The starting design is a nanobody (VHH) that sits across the helices and strands of an ABM domain-containing protein, touching it with all three CDRs. Every structure and binding outcome here is a computational prediction, not a measurement.

Target sequence: MSEIINLQATFIPNEGESFRVKLALDIAIEQVVEEAGCIQYEITEESNDKIVLTEQWASKEDLDAHSKGIAVQDLNESLSALLAEPVKLERS

Starting nanobody: EVQLVESGGGLVQPGRSLTLSCAASGFSIYAYRMGWYRQAPGKQRELVAAIYGGDTEYADSVKGRFTISRDNAKNSIYLQMNSLRPEDTALYYCAAKTMYGSGTYWGQGTQVTVSS

Numbering is sequential along each chain, not an antibody scheme. The binder's CDR3 reaches between the target's strands and helices, CDR1 lies around target L89, and CDR2 meets target helix residues S67 and K68. At the edge, binder V2 and G26 touch target K88, and binder Y105 rests on target P86. Each variant is made from, and compared with, the best design so far, called the parent.

The first variant is Y100->L. This tyrosine lies against target A9, F11, L53, V72, L75 and V87 and hydrogen-bonds to target Y41, E55 and H66. The mutation is predicted to diminish binding, and no reliable pose emerges. Leucine is hydrophobic but cannot replace the hydroxyl's bonds, which probably matters.

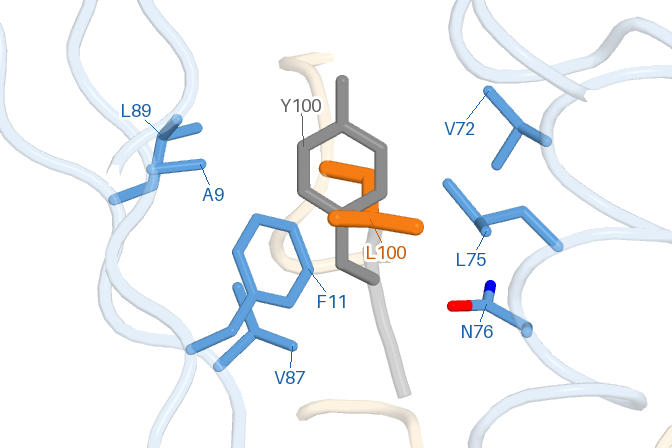
Y100->L is shown with the old side chain gray, the new one orange, and target residues including F11, V72 and L75 blue. Dashes in these pictures mark polar contacts in a single prediction; the text goes by what most predictions agree on, which may be fewer bonds.

In S28->E/G101->A, the serine only grazes target L89 and R91, while the glycine's backbone hydrogen-bonds to target N76. The modelled interface deteriorates. The binder's placement becomes uncertain, so the contacts cannot say which mutation is responsible.

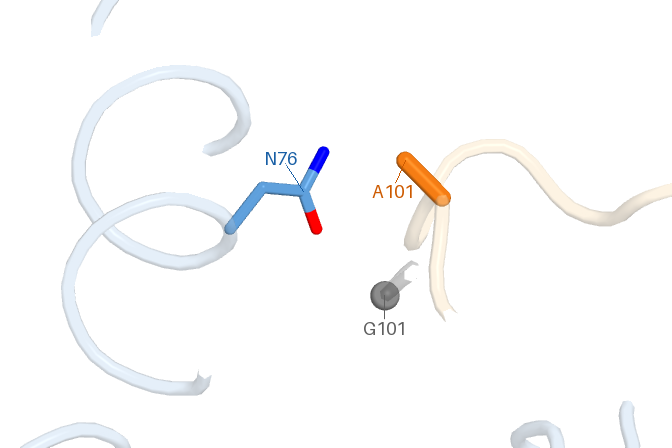
G101->A is shown beside target N76.

Y100->T puts a small hydroxyl-bearing residue into the tyrosine's pocket, around target F11 and Y41. Predicted binding diminishes sharply, with no dependable pose. Threonine is probably too short to fill the pocket or reach its polar residues.

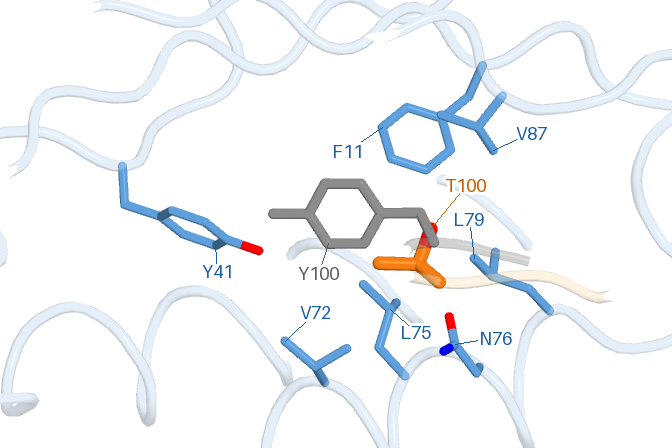
Y100->T is overlaid on the parent's pose near target F11, Y41 and L75.

Y32->L/Y100->I replaces the same pocket residue along with a CDR1 tyrosine that lies on target L89 and hydrogen-bonds to its backbone. The modelled interface deteriorates badly, and the binder has no clear position. Neither new side chain can hydrogen-bond, a plausible cause, though their effects cannot be separated.

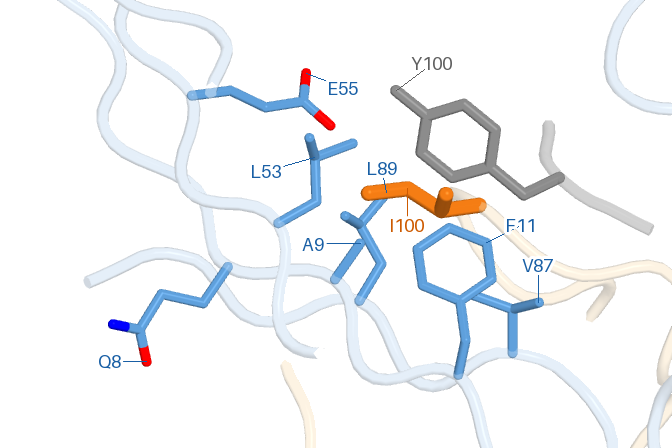
Y100->I is overlaid on the parent's pose near target A9, F11, L53 and E55.

With D55->L/G103->M, the binder gives up a salt bridge to target K68 and a glycine that brushes target P86. This is predicted to diminish binding greatly. No trustworthy pose remains, so the lost charge and the added bulk are both only suspects.

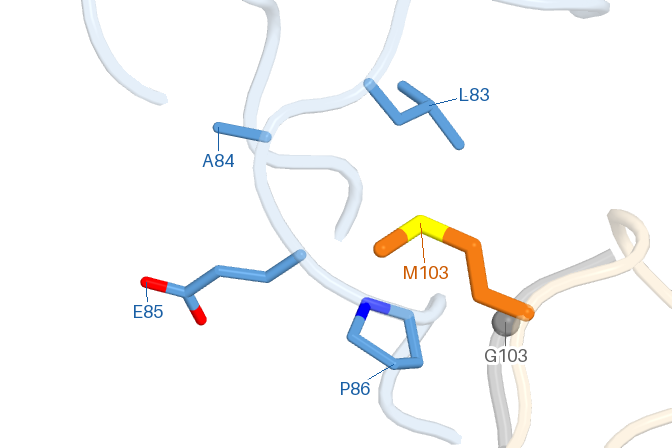
G103->M appears beside target L83, A84, E85 and P86.

Y100->S swaps the ring that reaches target Y41, E55 and H66 for a very small polar group. The modelled interface deteriorates severely, without a settled pose. Taken together, the substitutions here suggest that the pocket needs both aromatic bulk and a far-reaching hydroxyl.

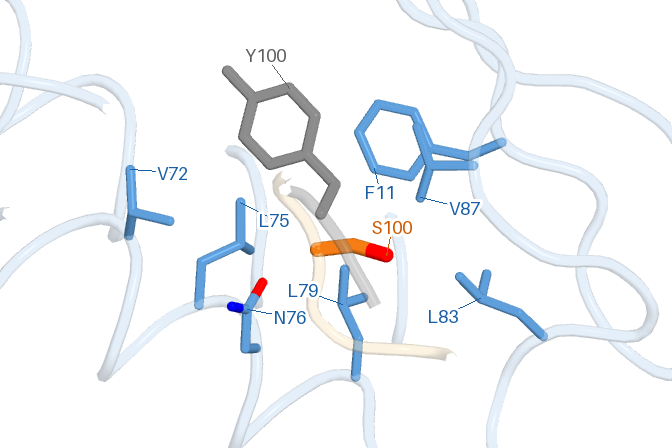
Y100->S is shown among target F11, V72, L75 and V87.

T104->K changes a CDR3 residue in light contact with target P86. It is predicted to boost binding, and the variant becomes the parent. Lysine touches that proline just as lightly, so the contacts do not explain the gain.

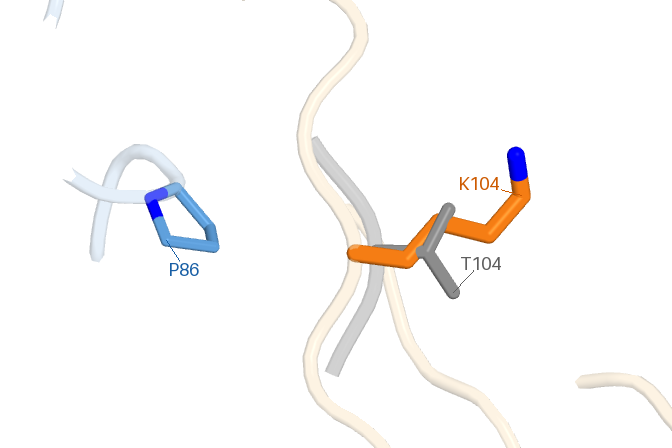
T104->K is shown next to target P86.

Y30->D/G101->A alters a tyrosine now resting on target K60 and R91, plus the glycine bonded to target N76. The modelled interface deteriorates. Alanine keeps the backbone bond and adds packing, but aspartate only skims R91, and binder Y52 loses its hydrogen bond to target S67. Lost aromatic packing or reduced loop flexibility could be responsible.

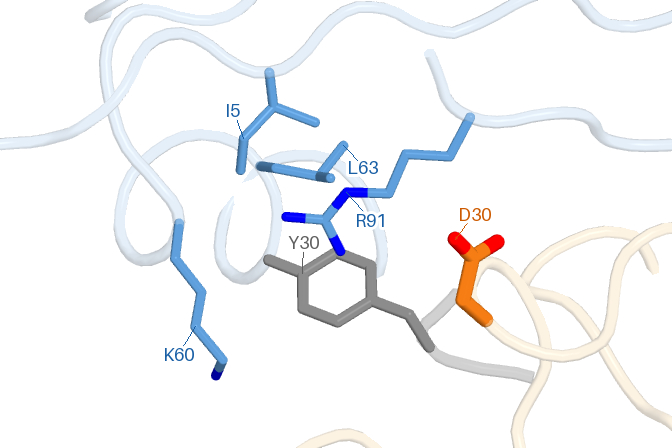
Y30->D appears with target I5, K60, L63 and R91.

Y30->D/A31->F combines the same aspartate with a change to the alanine touching target L89. Predicted binding gets a large boost, and both mutations carry forward. Binder D30 has no lasting contact, but F31 nestles against target I5, L7, L63 and R91. The ring plausibly covers a hydrophobic patch beyond alanine's reach, although this pair alone does not isolate it.

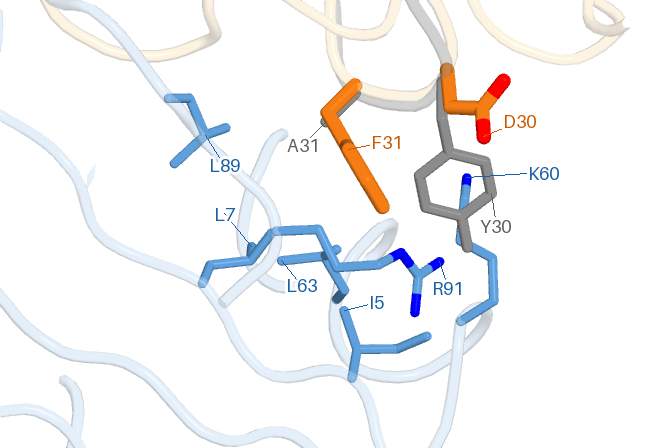
Y30->D/A31->F is shown with target I5, L7, L63 and R91.

T98->F/M99->S replaces a threonine on target L89 and a methionine against target H66, S67 and V72. The modelled interface deteriorates markedly. Phenylalanine meets target V87 instead, while serine keeps only S67 and the backbone bond to target N76. Binder F31 and Y100 gain some packing, but G26 loses its backbone bond to target K88. Reduced coverage of the helices may contribute.

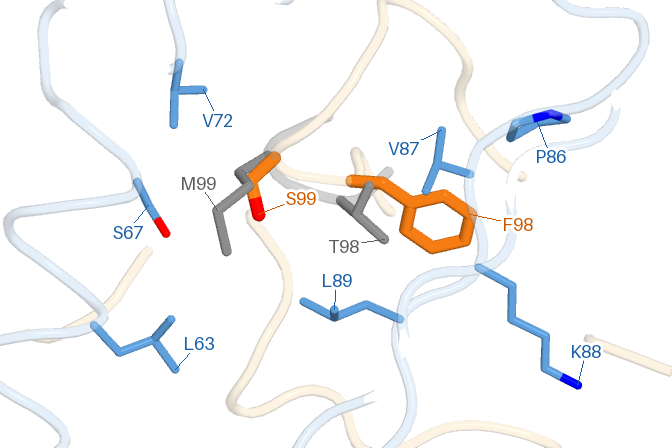
T98->F/M99->S appears among target S67, V72, V87 and L89.

In Y32->R/Y52->S, the first tyrosine bonds to the backbone of target L89, and the second now just brushes target D64 and S67. The pair is predicted to diminish binding steeply. Arginine hardly reaches L89, and serine has no stable partner. CDR1 seems to shift toward target K60 and D64, gaining a salt bridge from binder D30 to K60, while contacts with target I5 and K88 are lost.

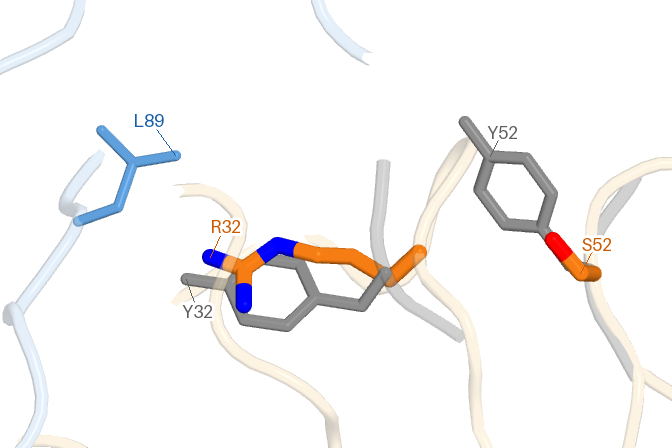
Y32->R/Y52->S is shown near target L89, with the parent overlaid on the new pose.

Y52->V/G101->D changes that lightly engaged CDR2 tyrosine and the glycine at target N76. The modelled interface deteriorates greatly. Valine makes no persistent contact, while aspartate keeps the backbone bond and leans on N76. Binder Y100 loses its bond to target H66 and its packing against E55, hinting at a disturbed pocket, and the G26 bond to target K88 also goes.

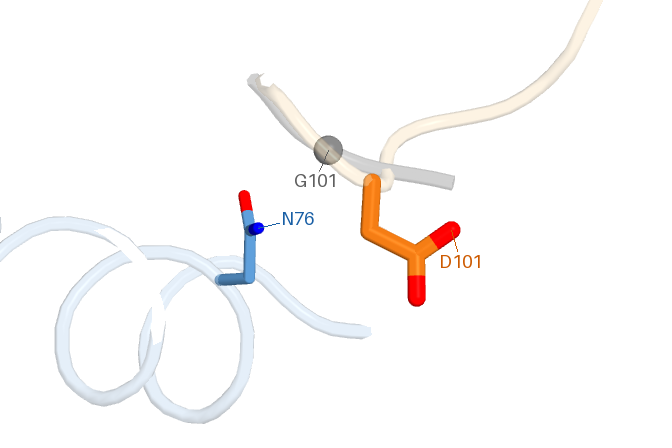
G101->D is shown beside target N76.

Y32->H puts a smaller ring where tyrosine contacts target L89. Predicted binding diminishes. Histidine still lies against the leucine but loses the hydrogen bond to its backbone, and binder G26 loses its bond to target K88. Tyrosine's length and hydroxyl probably help hold CDR1 along this strand.

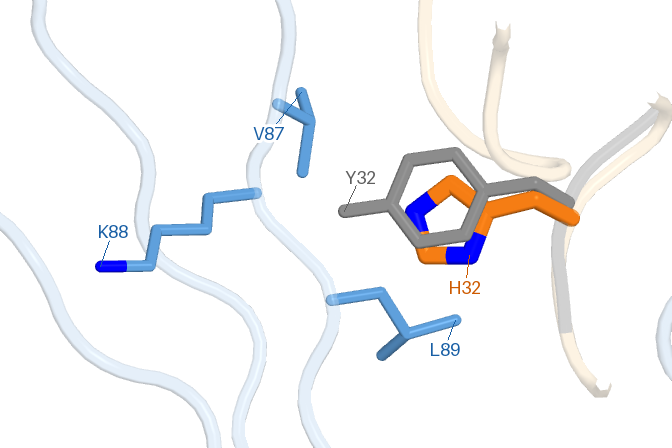
Y32->H appears alongside target V87, K88 and L89.

D30->Y returns tyrosine to a position where aspartate has no regular partner. The modelled interface improves, making this the parent. Binder Y30 and F31 both rest on target K60, Y52 bonds to target D64, and M99 reaches target L63. The ring likely suits lysine's long hydrocarbon stem. This reversion also identifies A31->F as the source of the earlier gain.

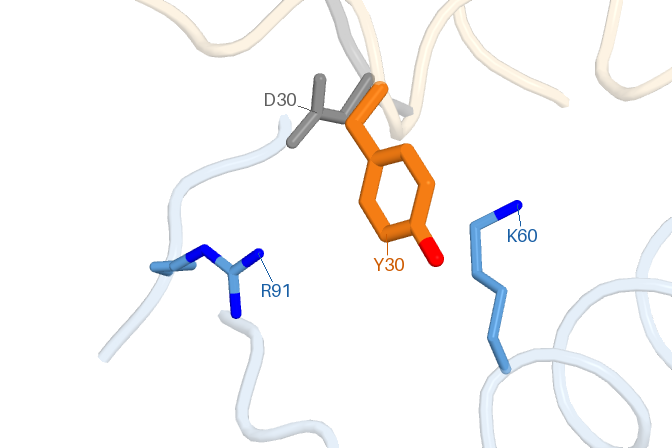
D30->Y is shown with target K60 and R91.

Y30->E/Y52->E puts acids in place of the tyrosines touching target K60 and D64. The variant is predicted to diminish binding. Binder E30 forms a salt bridge with target R91, but E52 finds no partner, and the recently gained F31 and M99 contacts disappear. Lost packing and repulsion from target D64 may outweigh the new bridge.

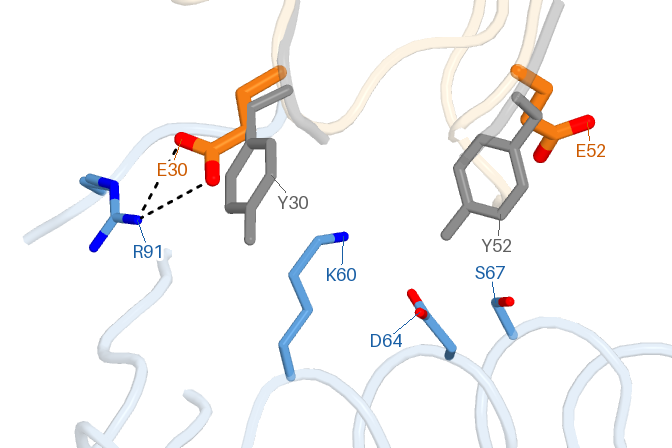
Y30->E/Y52->E appears with target K60, D64, S67 and R91.

F31->L/M99->F changes the ring on the patch around target I5 and L7, and the methionine spanning target L63, H66, S67 and V72. The modelled interface deteriorates. Binder F99 keeps methionine's contacts and adds target L89, whereas L31 touches only target L7, L89 and E90. Binder Y52 also loses its bond to target D64. Poorer coverage of the patch is a likely cause, though neither mutation is tested alone.

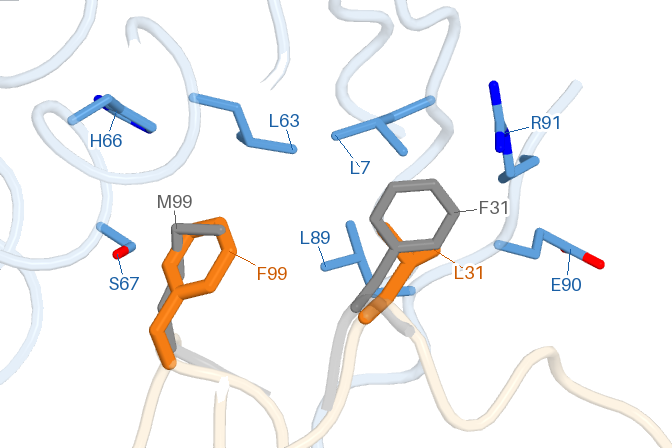
F31->L/M99->F is shown among target L7, L63, H66 and L89.

Y100->T is tried on the current parent, where the tyrosine still bonds to target Y41, E55 and H66. Predicted binding diminishes drastically, leaving no credible pose. The gains elsewhere apparently cannot compensate for an underfilled pocket.

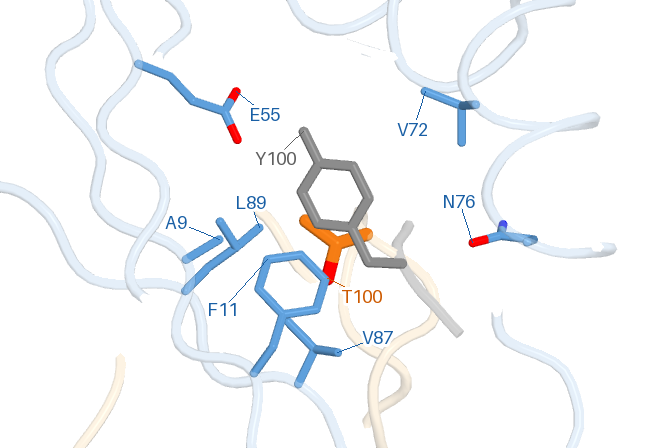
Y100->T is overlaid on the parent's pose near target A9, F11, E55 and V72.

Y52->H/D55->Y replaces the residues that hydrogen-bond to target D64 and form a salt bridge with target K68. The modelled interface deteriorates sharply. Histidine holds no contact, tyrosine only grazes K68, and binder F31 and M99 lose target K60 and L63, respectively. CDR2 probably relies on these polar links to sit against the helix.

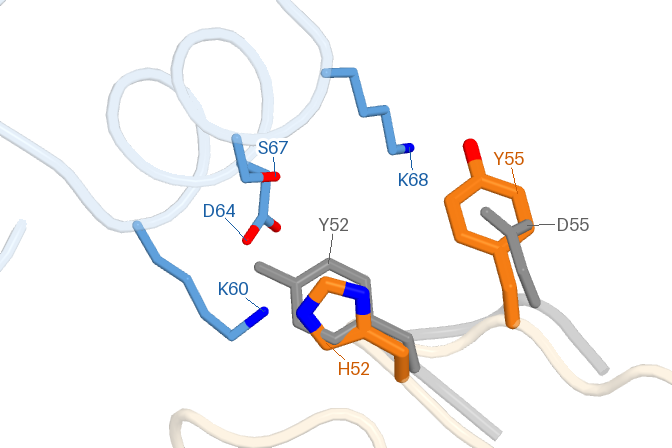
Y52->H/D55->Y appears beside target K60, D64, S67 and K68.

S28->E/G53->S changes two residues with no consistent target contact in the parent. It is predicted to boost binding, and both mutations are kept. Binder E28 forms a salt bridge with target R91, and S53 hydrogen-bonds to target D64. Either or both may help, since each adds a polar link without sacrificing an existing one.

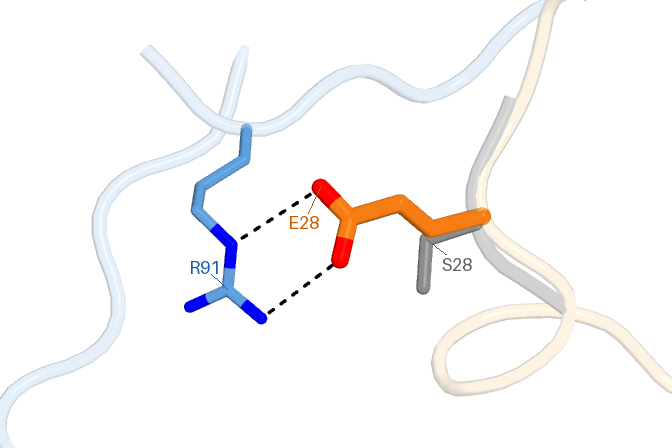
S28->E is shown next to target R91.

The best design overall carries S28->E/A31->F/G53->S/T104->K. Its interface is confidently modelled, and its predicted binding is far better than that of the starting design.

Final nanobody: EVQLVESGGGLVQPGRSLTLSCAASGFEIYFYRMGWYRQAPGKQRELVAAIYSGDTEYADSVKGRFTISRDNAKNSIYLQMNSLRPEDTALYYCAAKTMYGSGKYWGQGTQVTVSS

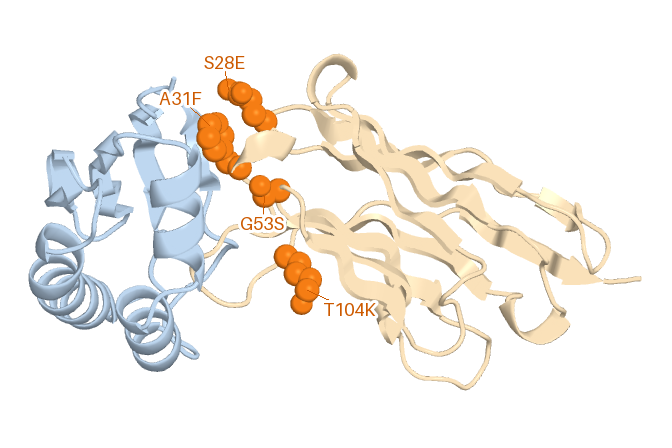
The whole final complex shows the target in pale blue and the binder in pale orange, with side chains that differ from the start as orange spheres.

For this target, the predictions favor a tyrosine at binder position 100, whose ring and hydroxyl match a pocket that is both hydrophobic and polar. In CDR1 they favor F31 over the patch formed by target I5, L7 and L63, Y30 against target K60, and Y32 bonded to the backbone of target L89. Paired mutations give less direct support to binder Y52 and S53 at target D64, to acidic D55 and E28 opposite target K68 and R91, and to keeping T98, M99 and G101 in CDR3. Binder K104 is favored for reasons the contacts do not reveal. The predictions argue against small or aliphatic residues at position 100, against trading the CDR1 tyrosines for charged residues, and against giving up CDR2's polar links to the helix.